Scientist: The target is the molybdopterin synthase sulfur carrier subunit from Thermoplasmata: MKVKLRFYSAHREIVGTREMEIEIEEKATIKDVMRKLIERYPGLRELENSTLYSLNHKYAKGDEELKDGDELAIFPPVEGG

The starting antibody Fv is: VH: QVQLLESGAELARPGASVKLSCKASGYNFADYYMQWVRQRPGQGLEWIGAIIPADGHTRYSQKFKGKATLTADTSSSTASMQLSSLASEDSAVYYCARITIEEGYWGQGTSVTVSS VL: DIQMTQSPSSLSASLGGKVTITCKANQDISNTLAWYQHKPGKGPRLLIYYASKLHSGISSRFSGSGSGRDYSFSISNLEPEDAATYYCLQVLKMPFTFGGGTKLEIK

Predicted structure:
Amino acid sequence: MKVKLRFYSAHREIVGTREMEIEIEEKATIKDVMRKLIERYPGLRELENSTLYSLNHKYAKGDEELKDGDELAIFPPVEGG
Amino acid sequence: QVQLLESGAELARPGASVKLSCKASGYNFADYYMQWVRQRPGQGLEWIGAIIPADGHTRYSQKFKGKATLTADTSSSTASMQLSSLASEDSAVYYCARITIEEGYWGQGTSVTVSS
Amino acid sequence: DIQMTQSPSSLSASLGGKVTITCKANQDISNTLAWYQHKPGKGPRLLIYYASKLHSGISSRFSGSGSGRDYSFSISNLEPEDAATYYCLQVLKMPFTFGGGTKLEIK
């Protein structure tokens, strides 16, 4: 299934692009996606524990299962955090 | 196919400014960082900075803060770098590039010569 | 900032031979290293990414290896067109940083 990713701030600097589409396994969670991203972009490892998520424009914890066509935003906390 | 086409050679006097341009095609210009790199005569490659055209966010090497200013115009798919307060050490070939962990696309280079 | 130390700065080799170039980072870069070929009048050309993966269309005469802080790049069966300057580039995080370069001459 295909999911659209959006990156902001430090995550975007590491990945090099604002958006990408990825194919993922059925029943993959947001954290499963983040793990795959860290394999591809090791610079994200330092950011993992502070990463925030938005799934289809709503805040998400990271345990949510993804569906085909979902939009996932991946971003750091607000400055000072 | 990704192509980066840089503007022509520049000749400038000390203290002047120049603006280099890089026209991109073959990909979504707004979504990727555009990098700028220089090579002084007889020297290696130096990373200057990057801009993402979608919102104009920039990152600069500390050495080039105050020297280089990066901009981008999404309507023309053109990234630009302004070099200010030119001195002889700014004479170099300047490249635009789209660099990711898996890809690297480069312009042909723009020569800048600063002479009295 | 991540610093890359590349050796040697210059190198001379015979046709058909093999050369090896090294880069050392001042911190672990987790194989996020590229190797570039640069010839005068042209933009740099990506040869190797992820330290060891051949970029599309690049001859298998080029190879890369290493991990952590220590990386190597080799060219086997040298051809005249291999005369160029070669650079490593870390792409773990911005600011991206190049090694100092290695000028290869073919005698």
């Amino acid at each position: 299934m295909k999911v659209k990713l959006r990156f902001y701030s430090a995550h975007r600097e590491i990945v090099g692009t604002r958006e990408m589409e990825i194919e993922i396994e059925e029943k993959a969670t947001i954290k499963d996606v983040m793990r795959k991203l860290i394999e591809r972009y090791p610079g994200l490892r330092e950011l993992e524990n502070s990463t925030l998520y938005s799934l289809n424009h709503k805040y998400a914890k990271g345990d949510e299962e993804l569906k085909d066509g979902d939009e996932l935003a991946i971003f750091p906390p607000v400055e000072g955090g | 196919q990704v192509q980066l086409l840089e503007s022509g050679a520049e000749l400038a006097r000390p203290g002047a400014s120049v603006k280099l341009s890089c026209k991109a095609s073959g990909y979504n210009f707004a979504d990727y960082y555009m990098q700028w790199v220089r090579q002084r005569p007889g020297q290696g490659l130096e990373w200057i900075g990057a801009i993402i055209p979608a919102d104009g966010h920039t990152r600069y090497s500390q050495k080039f803060k105050g020297k280089a200013t990066l901009t981008a115009d999404t309507s023309s798919s053109t990234a630009s770098m302004q070099l200010s307060s030119l001195a002889s050490e700014d004479s170099a070939v300047y490249y635009c590039a789209r660099i990711t962990i898996e890809e690297g696309y480069w312009g042909q280079g723009t020569s800048v010569t600063v002479s009295s | 900032d991540i610093q890359m130390t590349q050796s040697p700065s210059s190198l001379s080799a015979s046709l058909g031979g093999k050369v090896t170039i090294t880069c050392k980072a001042n911190q672990d870069i987790s194989n996020t290293l590229a190797w570039y070929q640069h010839k005068p009048g042209k933009g740099p050309r990506l040869l190797i990414y992820y330290a060891s993966k051949l970029h599309s269309g690049i001859s298998s005469r080029f190879s890369g290896s290493g991990s952590g802080r220590d990386y190597s790049f080799s060219i086997s069966n040298l051809e005249p067109e291999d005369a160029a300057t070669y650079y490593c580039l870390q792409v773990l995080k911005m600011p991206f940083t190049f090694g100092g370069g290695t000028k290869l001459e073919i005698k």

Colleague: Every structure here, and every gain, loss or lack of change, is estimated by computation rather than measured.

Scientist: Numbering sequentially along each chain, with H: for heavy, L: for light and no prefix for the target, the first swap is L:L92F. The leucine rests against P42 and G43. What happens?

Colleague: The modelled interaction gets weaker. Phenylalanine touches the same residues, so the contacts alone don't explain the loss.

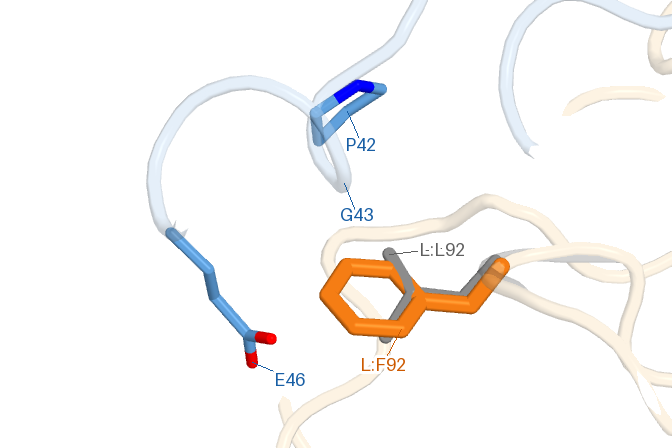
L:L92F near P42, G43 and E46, with the old side chain gray, the new one orange and target residues blue. Here and below, any dashes link polar atoms that lie close in one sampled model; the text goes by what most predictions agree on, which may be fewer bonds.

Scientist: In the third heavy-chain loop, H:I101 lies against Y41. How does H:I101W fare?

Colleague: It is a far poorer predicted binder, with no reliable placement on the target. The space beside Y41 may be too tight for tryptophan.

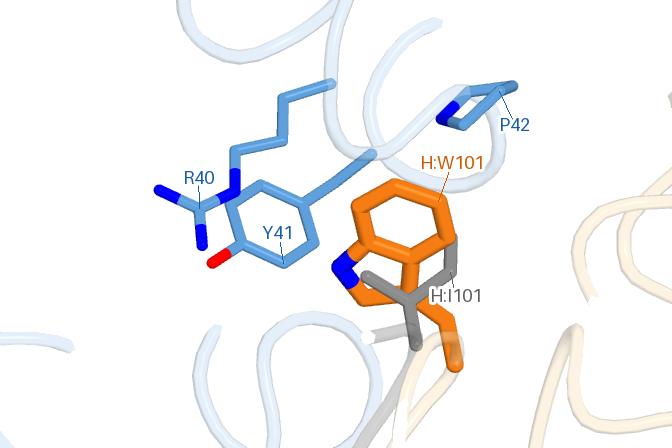
H:I101W beside target R40, Y41 and P42.

Scientist: Its neighbor H:E102 forms a salt bridge with R40. What about H:E102I?

Colleague: That is computed to be strongly unfavorable, and the bound arrangement is uncertain. Isoleucine cannot pair with arginine's charge, which plausibly accounts for it.

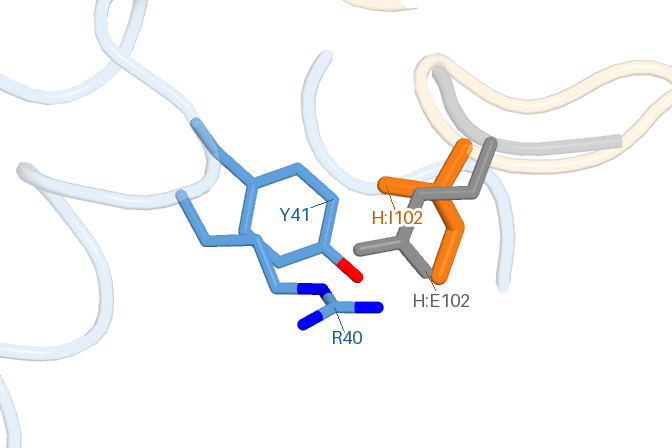
H:E102I with target R40 and Y41.

Scientist: L:Y50 leans on R40 and hydrogen-bonds to its backbone. What does L:Y50G do?

Colleague: It gives a poorer predicted binder. Glycine keeps no consistent contact with the target, suggesting that the tyrosine side chain helps hold this helix.

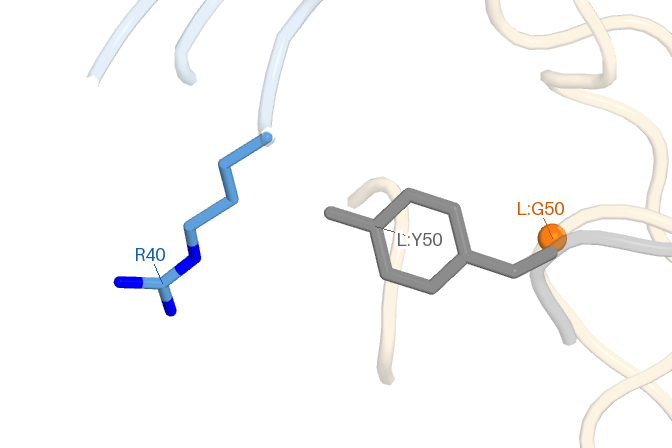
L:Y50G next to target R40.

Scientist: H:Y33 touches R12, E13 and G16, with a main-chain hydrogen bond to G16. And H:Y33L?

Colleague: The modelled interaction gets much weaker. No dependable pose emerges, so I can only infer that leucine fails to replace the broad aromatic surface.

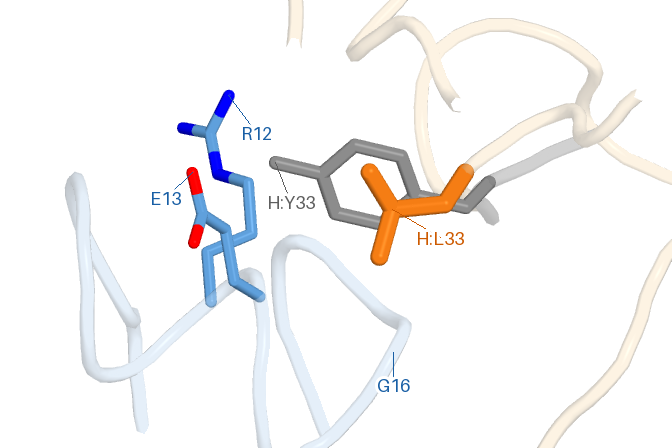
H:Y33L among target R12, E13 and G16.

Scientist: H:H57, in the second heavy-chain loop, only grazes E13. How does H:H57W come out?

Colleague: As a much poorer predicted binder, without a trustworthy pose. A light contact need not mean spare room, and the larger ring may crowd its surroundings.

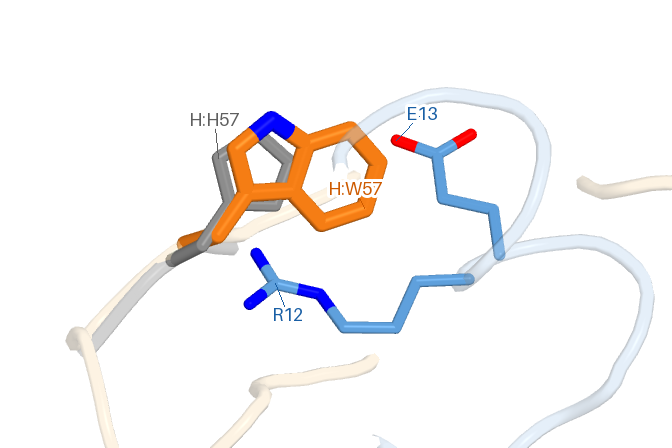
H:H57W laid onto the earlier design's pose, near target R12 and E13.

Scientist: In the same loop, H:A54 sits against R18. What comes of H:A54D?

Colleague: The swap is computed to be favorable and becomes part of the incumbent. Aspartate still touches R18 and forms salt bridges with it and R12. Meanwhile H:H57 settles against E13, and H:I52 leaves R18. Placing a negative charge beside these arginines probably drives the gain.

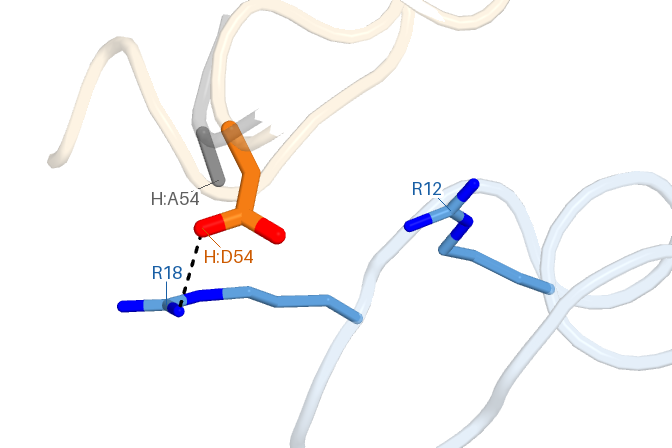
H:A54D with target R12 and R18.

Scientist: L:T32, in the first light-chain loop, contacts P42. What is the effect of L:T32S?

Colleague: The modelled interaction gets stronger, so the serine is carried forward with H:A54D. It only brushes P42. Dropping a methyl group while keeping the hydroxyl may ease a tight fit, though no new contact explains the gain.

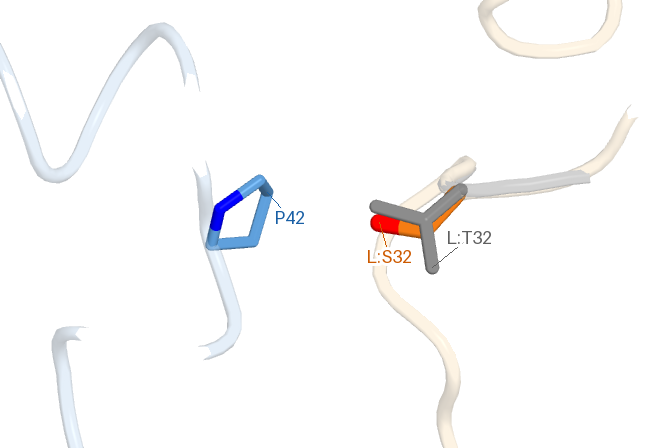
L:T32S beside target P42.

Scientist: H:D31 hydrogen-bonds through its backbone to T17 and R18. It also lies against R18 in a salt bridge, close to the like-charged E19. What about H:D31N?

Colleague: Predicted binding is about the same, and the incumbent stays. Asparagine keeps the backbone bonds, and touches and hydrogen-bonds to E19. Relief from repulsion may offset the lost salt bridge.

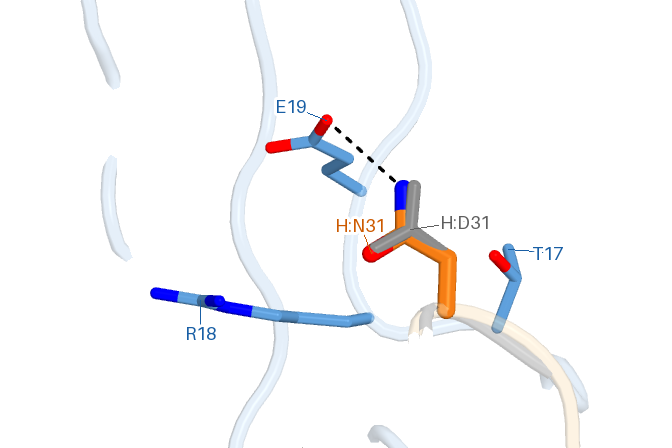
H:D31N alongside target T17, R18 and E19.

Scientist: L:S30 touches P42. How does the round with L:S30Y go?

Colleague: It is computed to be neutral, so serine remains. Tyrosine reaches R45 as well as P42, but that extra surface apparently adds little.

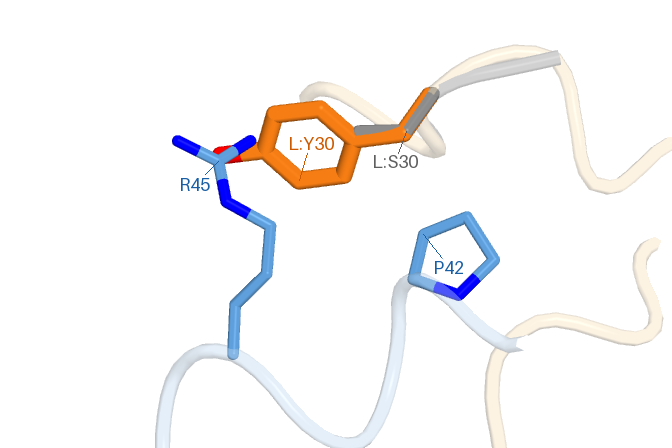
L:S30Y near target P42 and R45.

Scientist: In the incumbent, H:I52 rests on R12. What happens with H:I52F?

Colleague: The modelled interaction hardly changes, and the swap is not kept. Phenylalanine spans R12 and R18, and H:Y33 gains a hydrogen bond to R12, but H:D54 loses its packing against R18. These shifts may cancel.

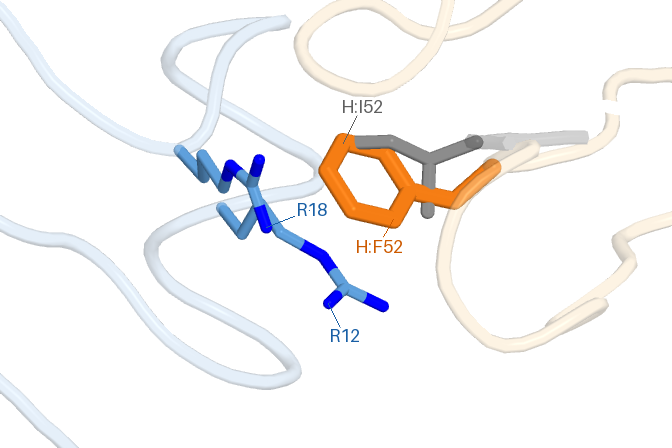
H:I52F with target R12 and R18.

Scientist: Back at H:Y33, which covers R12, E13 and G16, what does H:Y33V give?

Colleague: A far poorer predicted binder. Valine retains the G16 contact and main-chain bond but loses R12 and E13. H:H57 also leaves E13, although H:D54 regains a salt bridge to R12 that is absent in the incumbent. As with leucine, a smaller aliphatic group seems unable to cover what the ring does.

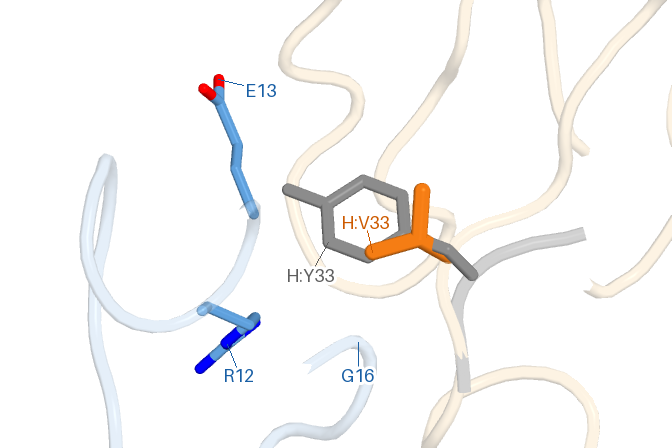
H:Y33V among target R12, E13 and G16.

Scientist: L:S32 makes only glancing contact with P42. And L:S32V?

Colleague: That is computed to be highly unfavorable. Yet valine packs against P42, L:Y50 gains a hydrogen bond to the E39 backbone, and H:D54 pairs with R12. Those additions don't explain the drop. With serine ahead of threonine and far ahead of valine, the site appears to prefer something small and polar.

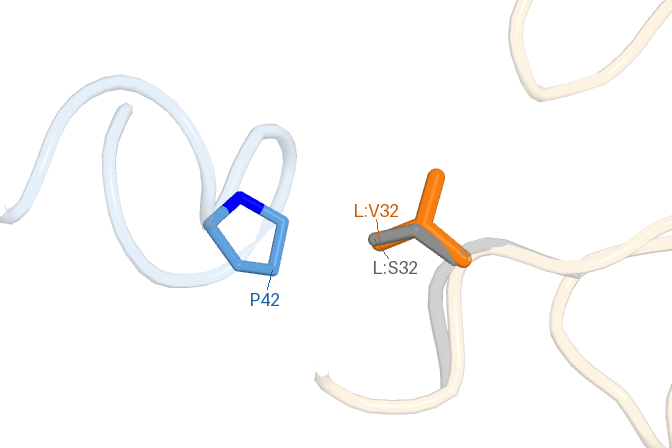
L:S32V next to target P42.

Scientist: H:T100, in the third heavy-chain loop, just reaches V15. How does H:T100R do?

Colleague: It is a better predicted binder, and the swap joins H:A54D/L:T32S in the incumbent. Arginine lies along G16 and T17 and hydrogen-bonds to Y41 and the V15 backbone. Its reach and hydrogen-bond donors seem to outweigh having the positive R40 nearby.

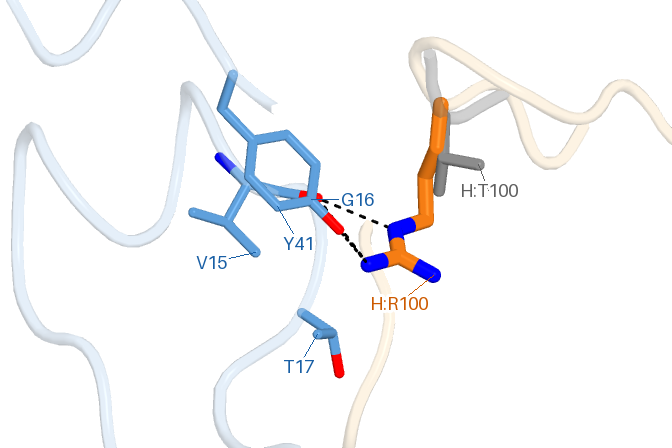
H:T100R with target V15, G16, T17 and Y41.

Scientist: H:D31 still pairs with R18 and sits near E19. What does H:D31N do in this incumbent?

Colleague: Again the modelled interaction is essentially unchanged, and aspartate stays. Asparagine preserves the backbone bonds, touching and hydrogen-bonding to both R18 and E19, while H:D54 bridges to R12. The backbone may matter more here than the charge.

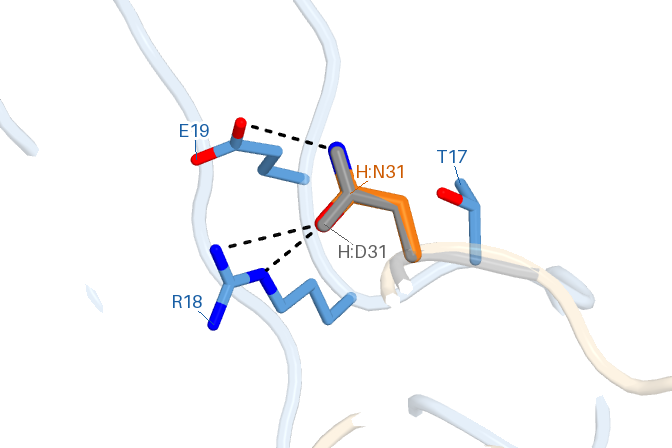
H:D31N beside target T17, R18 and E19.

Scientist: What about H:Y33R, replacing the ring that lies over R12, E13 and G16?

Colleague: Predicted binding gets far weaker. Arginine keeps the G16 contacts and bonds to the E13 backbone, but no longer packs against R12 or E13. Elsewhere H:D54, H:H57 and H:E102 gain polar contacts, while the L:K93 salt bridge to E46 goes, as does packing by H:D54 on R18 and L:L92 on G43. Hydrogen bonds apparently cannot substitute for the ring.

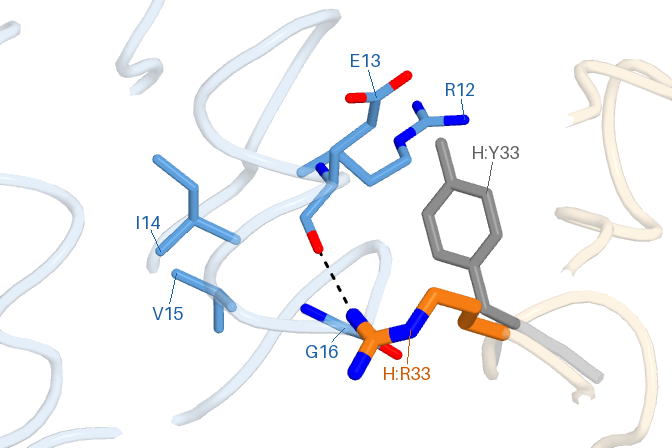
H:Y33R along target R12 through G16.

Scientist: H:R100 runs past G16 and T17, bonding to V15 and Y41. What follows from H:R100F?

Colleague: It is computed to be very unfavorable. Phenylalanine touches only G16. H:H57 and H:R59 gain contacts with E13, but L:M94 loses E13 and L:K93 loses E46. Set beside threonine, this suggests the position rewards length combined with hydrogen bonding.

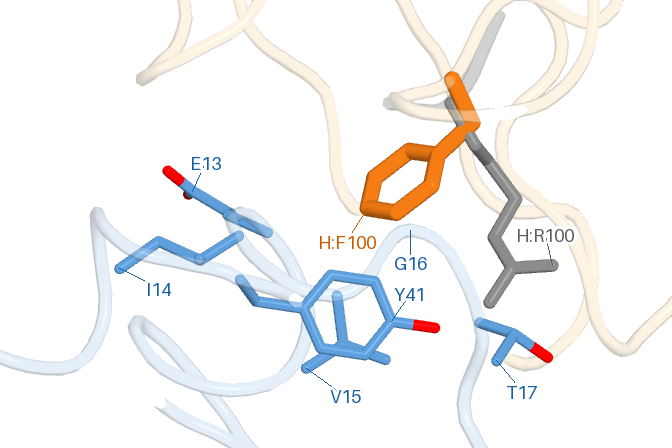
H:R100F near target E13 through T17 and Y41.

Scientist: H:E102 still has its salt bridge to R40. How does H:E102W fare?

Colleague: The modelled interaction gets much weaker. Tryptophan lies against R40 and bonds to its backbone, and H:R100 is no longer close to that charge. But the salt bridge is gone, and together with isoleucine, this points to a need for the negative charge.

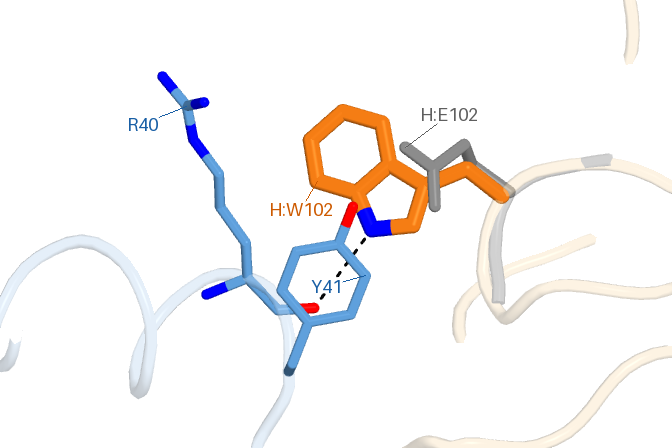
H:E102W beside target R40 and Y41.

Scientist: Which design is best overall?

Colleague: H:A54D/H:T100R/L:T32S, a far better predicted binder than the start, with a confidently modelled interface: VH: QVQLLESGAELARPGASVKLSCKASGYNFADYYMQWVRQRPGQGLEWIGAIIPDDGHTRYSQKFKGKATLTADTSSSTASMQLSSLASEDSAVYYCARIRIEEGYWGQGTSVTVSS VL: DIQMTQSPSSLSASLGGKVTITCKANQDISNSLAWYQHKPGKGPRLLIYYASKLHSGISSRFSGSGSGRDYSFSISNLEPEDAATYYCLQVLKMPFTFGGGTKLEIK

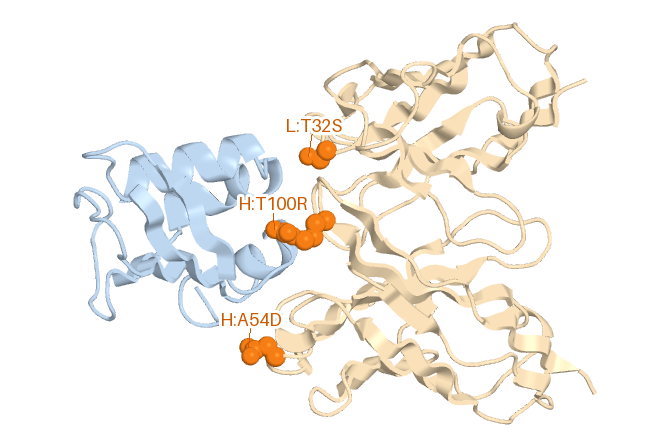
The whole final complex, target pale blue and binder pale orange, with the H:A54D/H:T100R/L:T32S side chains as orange spheres.

Scientist: So what does this target want from a binder?

Colleague: The predictions favor acids facing its arginines: H:D54 by R18 and H:E102 by R40. They also favor the H:Y33 ring across R12, E13 and G16, and a long hydrogen-bond donor, H:R100, reaching V15 and Y41. Around Y41 and P42, they prefer moderate aliphatic groups at H:I101 and L:L92, the ring of L:Y50, and a small polar L:S32. Salt bridges from H:D55 to R12, H:R59 to E13 and L:K93 to E46 also appear in the model, though no swap tests them.

H:D31, H:I52 and L:S30 tolerate the swaps tried without a predicted gain. The predictions argue against removing the H:Y33 ring, the H:E102 charge or the H:R100 hydrogen bonds, and against tryptophan at H:H57 or H:I101. They also disfavor a branched side chain at L:S32, even though it makes more contact.